Substitutions in a nanobody designed against an Oscillospiraceae PqqD family protein

The starting design is a 123-residue nanobody (VHH) that sits against a helical face of this PqqD family protein and a neighboring strand and loop. Structures and binding outcomes here are all in silico predictions, not measurements.

Target sequence: MKLNPDFLTHTMDGAALVVPTSDAPFHGLVQGNKTVGVILECLEHDTTEQEIVDTLCERYEGDRAEMAQDVADVIAKLRGIGAIDD

Starting nanobody: QVQLVESGGGLVQAGGSLRLSCAASGATSSLIEVTWFRQAPGKEREFVAAVVLRVGITTYLPSVKGRFTISRDNAKNTVYLQMSSLKPEDTAVYYCGGNRKISVVGPRDQDYWGQGTQVTVSS

Modelled complex:
Amino acid sequence: MKLNPDFLTHTMDGAALVVPTSDAPFHGLVQGNKTVGVILECLEHDTTEQEIVDTLCERYEGDRAEMAQDVADVIAKLRGIGAIDD
Amino acid sequence: QVQLVESGGGLVQAGGSLRLSCAASGATSSLIEVTWFRQAPGKEREFVAAVVLRVGITTYLPSVKGRFTISRDNAKNTVYLQMSSLKPEDTAVYYCGGNRKISVVGPRDQDYWGQGTQVTVSS
Repeated sequence: MKLNPDFLTHTMDGAALVVPTSDAPFHGLVQGNKTVGVILECLEHDTTEQEIVDTLCERYEGDRAEMAQDVADVIAKLRGIGAIDD
Repeated sequence: QVQLVESGGGLVQAGGSLRLSCAASGATSSLIEVTWFRQAPGKEREFVAAVVLRVGITTYLPSVKGRFTISRDNAKNTVYLQMSSLKPEDTAVYYCGGNRKISVVGPRDQDYWGQGTQVTVSS
């Protein structure tokens, strides 16, 4: 899975933004925190949920099961707006 | 079952602010995403903003980004819509919708609806 190229991403300190292009199936603006920003970076290339969780566990302290659920929720939102290419 | 109740609507002058609340009761642990919609007279119900309750990811209609902020207080089972820099075009009945799963933010995807709260912005 990877980001649909019809969506653009912008990351900054403490925030992440997903901006649809005119070709995107959903035209709302998505905003997330720093963790969402890391997930979006992973999705710049073809990847898996497990690889994304591994990356978060390398960068942040916390329970792996909670990070896996957070990743699952973010991916579900991105799929729901059509922002994920499989 | 989940009940959603909106509050905080009213009459405000252009440039003013309001805070809407969407209070959830019942089986609230099943709520995954809460979405604000609005419906102006003669218009279809329009998406405004959404929040995924567990992770806090937010989504905004482009015309309200920077003016409206959606937030949640999970301890109170309440979602807020802080509206600032209000314009006459923001006049509508505002509805909160709730979902048991993360989904597309359309009206047809909502499992639960509140009754709505009127927001009127005078020029």

Numbering is sequential along each chain, not an antibody scheme. The binder's CDR2 lies across the target's D70, D73 and K77, and binder T58 and Y60 pair backbone to backbone with target Q31 and L29. CDR1 supplies a salt bridge to K77, CDR3 reaches the target's A76, G80 and F26, and the framework meets F26, H27 and L29. All substitutions below are in the binder, each mutant being built on the best design so far.

The first mutant is E33->I in CDR1, and predicted binding is greatly diminished. E33 forms the salt bridge with the target's K77, and without it no reliable placement of the binder emerges. Isoleucine offers neither charge nor hydrogen bonding, so the likely problem is a lysine left in the interface without its partner.

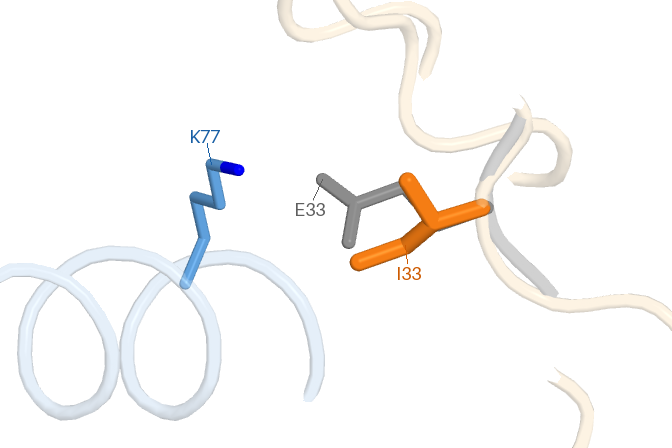
E33->I laid onto the earlier pose near K77, with the old side chain gray, the new one orange and target residues blue. The close-ups each come from a single predicted structure, whose polar contacts are dashed; some don't hold up in repeat predictions, and the text doesn't count them.

With R54->S in CDR2 and V105->G in CDR3, the binder's modelled hold is weaker. R54 bridges the target's D70 and D73, leans on Q69 and hydrogen bonds to the E66 backbone, whereas serine manages only a hydrogen bond to D73. Glycine gives up the valine's contact with target F26. New contacts elsewhere, including binder V104 reaching F26, apparently do not compensate, and either substitution could be responsible.

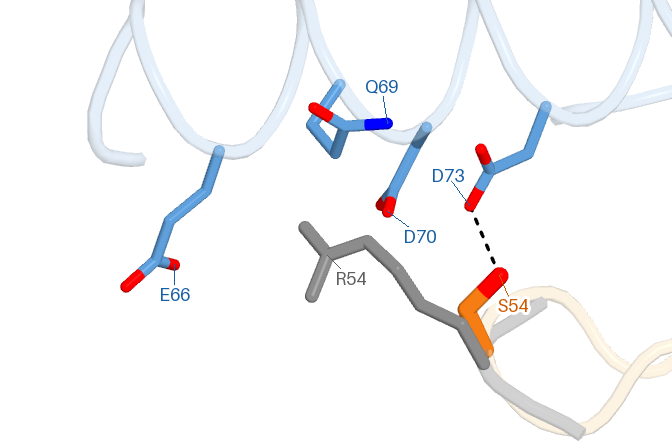
R54->S beside target E66, Q69, D70 and D73.

Carrying I57->R in CDR2 and I102->V in CDR3, the binder is predicted to interact far more weakly than the best design so far. I57 rests against the target's V30 and K77, and I102 against D73, A76 and K77, but the mutant has no trustworthy docked arrangement. A positive charge between a valine and a lysine is a plausible culprit, though it is not tested alone.

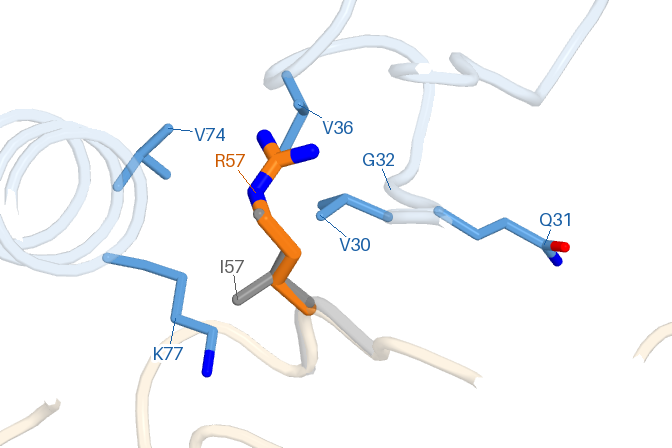
I57->R overlaid on the earlier pose, among target V30, V36, V74 and K77.

In silico, A50->G with T59->N, both in CDR2, should lower affinity sharply. A50 only grazes the target's K77, and glycine makes no lasting contact. T59 fits against target F26, G28 and V30, while asparagine keeps just V30 and adds a hydrogen bond to K77. Binder V105 also loses F26, and R54 its bond to E66. Poorer packing around F26 may outweigh the new bond, and glycine may also loosen the binder.

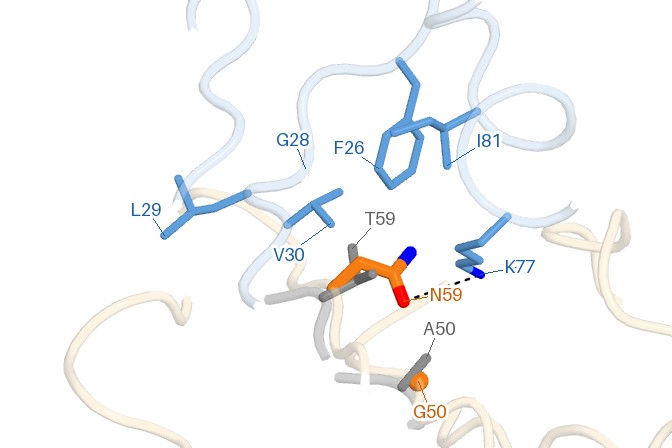
T59->N and A50->G near target F26, G28, V30 and K77.

I57->L with I102->V is unfavorable for predicted binding. Leucine keeps the target's V30 and K77 and adds V36 and V74, and V102 touches the same residues as I102. Meanwhile, binder R54 trades its D73 salt bridge for one with E66 and leaves Q69. That shift or the smaller valine might cost more than leucine gains. Since the earlier, steeper drop also included I102->V, arginine looks the worse fit at 57.

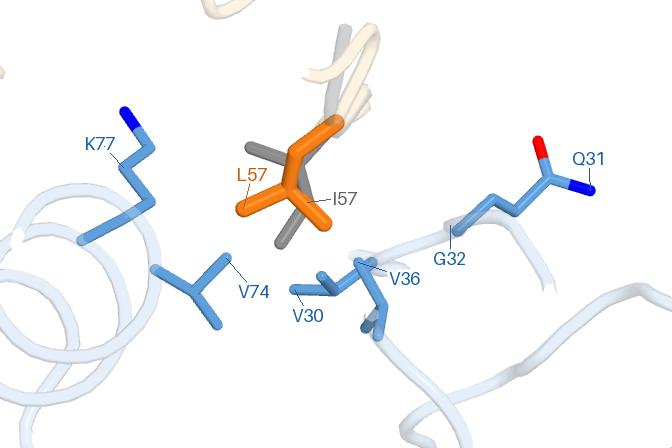
I57->L among target V30, V36, V74 and K77.

Next is R108->G in CDR3, which leaves computed binding about the same. Neither residue has a persistent contact with the target, so removing this charge presumably matters little. The substitution is not kept.

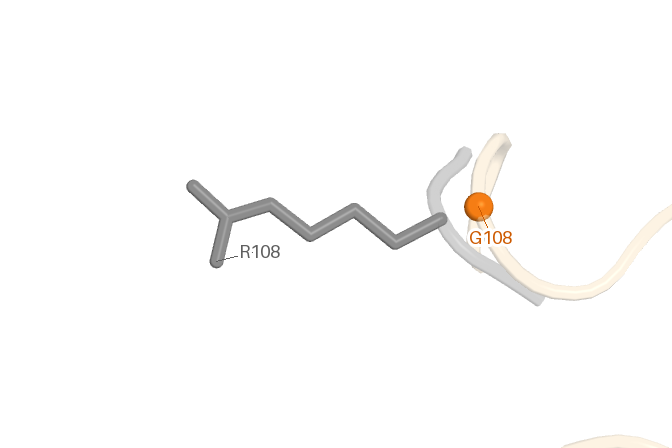
R108->G, with no target residue close enough to draw.

In the mutant with E33->Y and the CDR2 substitution V55->L, the predicted hold is much weaker. No dependable complex is found. Tyrosine cannot supply the salt bridge to target K77, which fits the result with isoleucine. V55 lies against the target's D70 and D73, but the effect of leucine there cannot be separated from the lost charge.

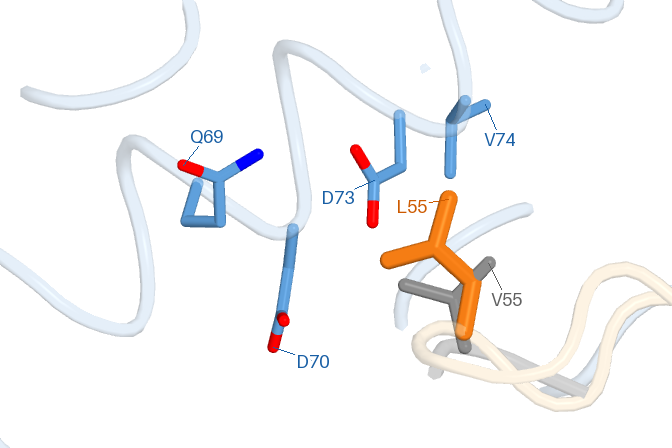
V55->L placed on the earlier pose, near target Q69, D70, D73 and V74.

Carrying V55->A alone, the binder roughly matches the best design so far in predicted affinity. Alanine keeps target D73 and lets go of D70, while binder S103 settles against target G80. The valine's extra bulk thus seems dispensable, but trimming it brings no gain, and V55 stays.

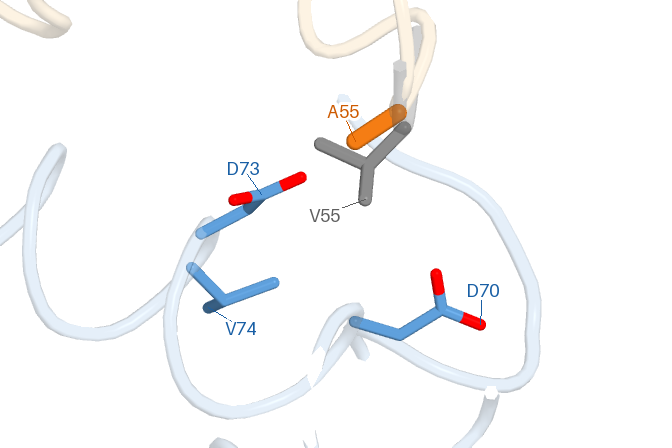
V55->A beside target D70, D73 and V74.

R54->Q with S103->P in CDR3 should, by computation, lower affinity substantially. The binder no longer finds a convincing position. Glutamine can hydrogen bond but lacks the charge that pairs R54 with the target's aspartates. S103 only brushes target K77 and G80, yet proline removes its hydroxyl and backbone NH and could distort the loop, so both substitutions are suspects.

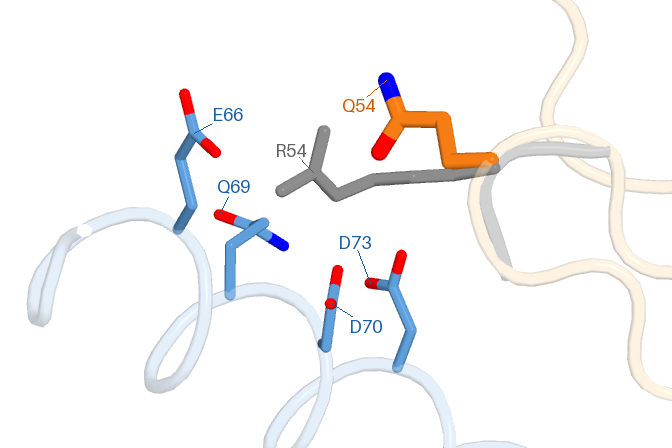
R54->Q superimposed on the earlier pose, facing target E66, Q69, D70 and D73.

R54->M with V55->I is strongly unfavorable for modelled binding. Both positions normally face the target's D70 and D73, but the mutant's placement is too uncertain to read contacts from. Methionine has much of arginine's reach and none of its charge. Every replacement of R54 has come with a loss, which suggests the charge matters, although each had a companion substitution.

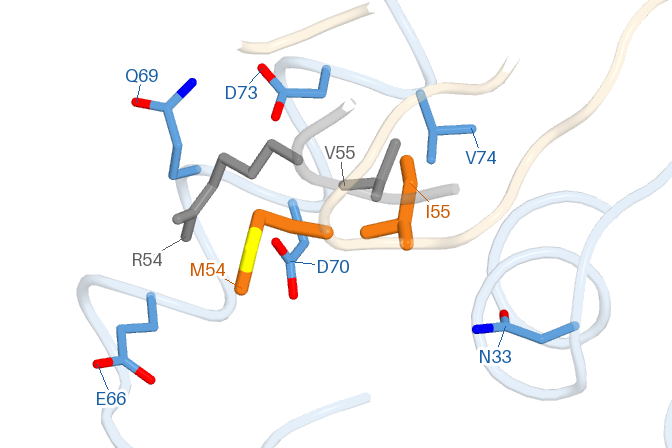
V55->I and R54->M near target E66, Q69, D70, D73 and V74.

The next mutant combines A50->G with V55->Y, and expected binding falls steeply. Again there is no credible binding mode. Tyrosine may be too large for the spot valine occupies against target D70 and D73. However, the glycine, which removes a methyl near target K77, also appeared in an earlier large drop, so the ring cannot take the blame alone.

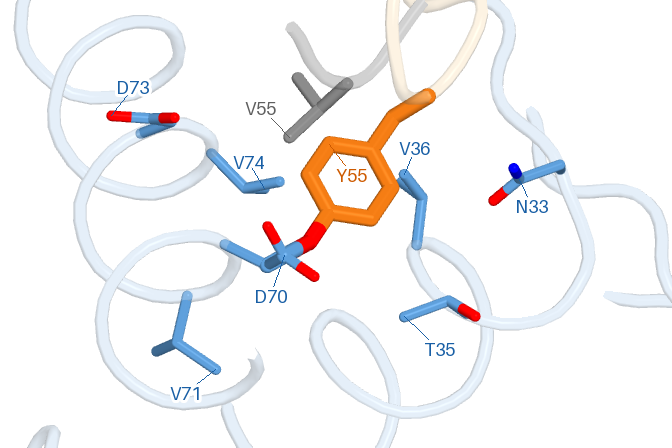
V55->Y near target N33, V36, D70, D73 and V74.

With T58->N in CDR2 and V104->L in CDR3, the predicted hold is essentially unchanged. Asparagine preserves the hydrogen bond to target Q31, as you would expect for a bond between backbones. Leucine loses the valine's contact with target G80, while binder R54 and T59 let go of E66 and G28, respectively. These contacts seem to be expendable here. Neither substitution is carried forward.

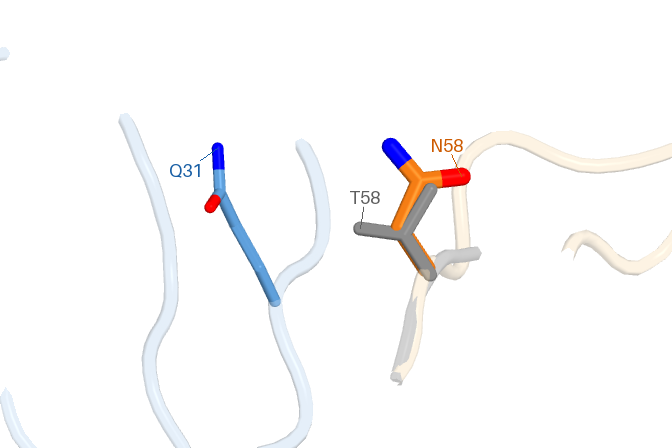
T58->N beside target Q31.

Carrying V104->L and V105->G, the binder has a weaker computed interaction than the best design so far. This time leucine touches the target's G80 and I81, but glycine again abandons F26. Because V104->L was tolerated in the previous mutant and both mutants with V105->G fare worse, losing the valine against that aromatic ring is the likelier cause.

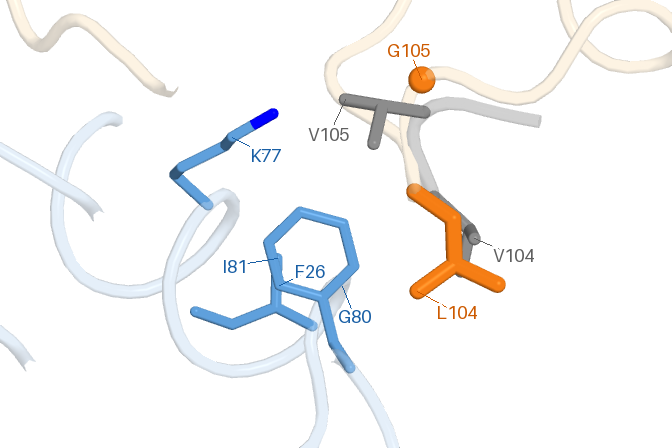
V104->L and V105->G near target F26, K77, G80 and I81.

In silico, A50->S with T58->P should raise affinity. Serine turns a glancing touch on target K77 into a hydrogen bond. Proline retains the backbone bond to target Q31, since it still has a carbonyl to offer, and adds side-chain contact with that residue. Binder S103 now nestles against K77 and G80 and bonds to the K77 backbone, although T59 loses F26. Another polar partner for the lysine and a stiffer CDR2 could both help. The pair is kept, making this the best design so far.

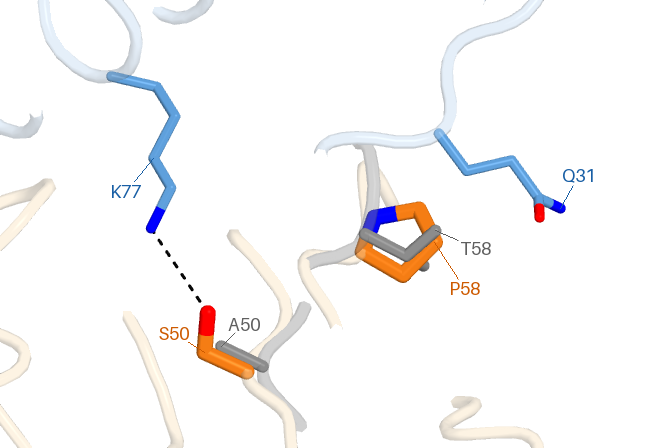
T58->P and A50->S with target Q31 and K77.

On that background, I57->M is favorable for predicted binding. Here I57 touches only the target's V36 and V74, and methionine adds V30, K77 and L78. Binder T59 also regains F26, and P62 meets L29. A long, flexible, uncharged side chain probably fills this hydrophobic pocket better than branched isoleucine or leucine, without arginine's charge. As it is the only substitution, methionine gets the credit and is carried forward.

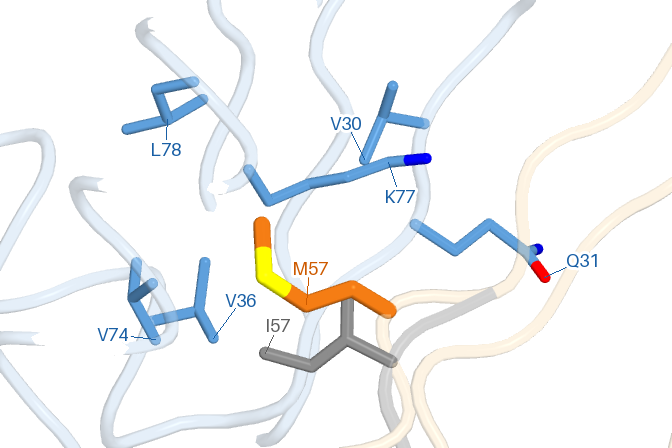
I57->M among target V30, V36, V74, K77 and L78.

The next mutant adds I32->L in CDR1 and V55->I, and predicted binding is enhanced. Neither residue at 32 makes sustained contact with the target. I55 keeps target D70 and D73 and extends to V74, while binder R54 gains contact with D70 and a bond to the Q69 backbone, and M57 loses L78. The extra packing at 55 is the more direct explanation, but L32 could help by shaping its loop. Both are kept, and the result suggests that R54->M drove the earlier drop involving V55->I.

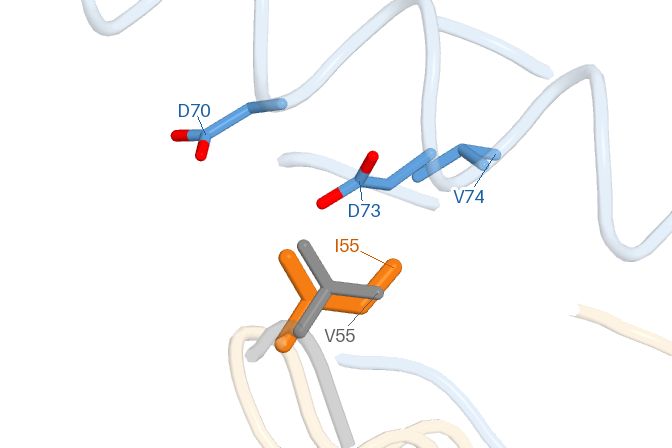
V55->I against target D70, D73 and V74.

The best design overall carries I32->L, A50->S, V55->I, I57->M and T58->P. It is predicted to bind far better than the start, and its interface is modelled with confidence.

Final nanobody: QVQLVESGGGLVQAGGSLRLSCAASGATSSLLEVTWFRQAPGKEREFVASVVLRIGMPTYLPSVKGRFTISRDNAKNTVYLQMSSLKPEDTAVYYCGGNRKISVVGPRDQDYWGQGTQVTVSS

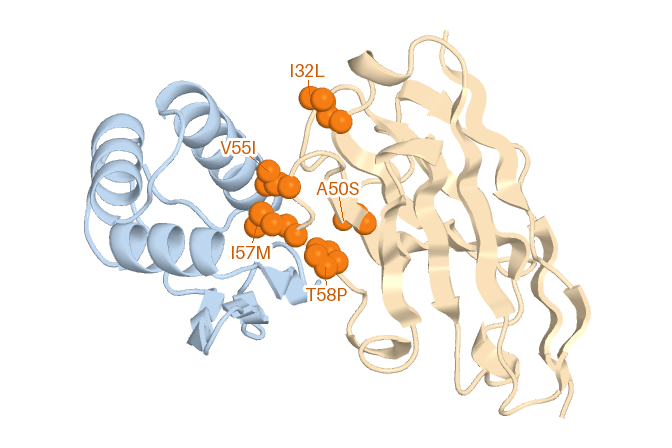
The whole final complex, with the target pale blue, the binder pale orange and side chains that differ from the start as orange spheres.

The predictions favor a binder that answers this target's charges. Target K77 wants an acid at binder position 33 and appears to welcome a small hydroxyl at 50, with I102 and S103 alongside. Target D70 and D73 are best served by arginine at 54. Between these polar anchors, the hydrophobic patch around target V36 and V74 favors methionine at 57 and suits a modest aliphatic residue such as isoleucine at 55.

At the target's strand, the models favor keeping the backbone pairing from binder 58 and 60, with proline fitting well at 58, and keeping target F26 covered by binder F47, T59 and V105. Positions 104 and 108 look more forgiving. Avoid removing the charge at 33 or, most likely, at 54. Also be wary of glycine at 50 or 105, arginine at 57, asparagine at 59, tyrosine at 55, valine at 102 and proline at 103, remembering that each was seen only alongside another substitution.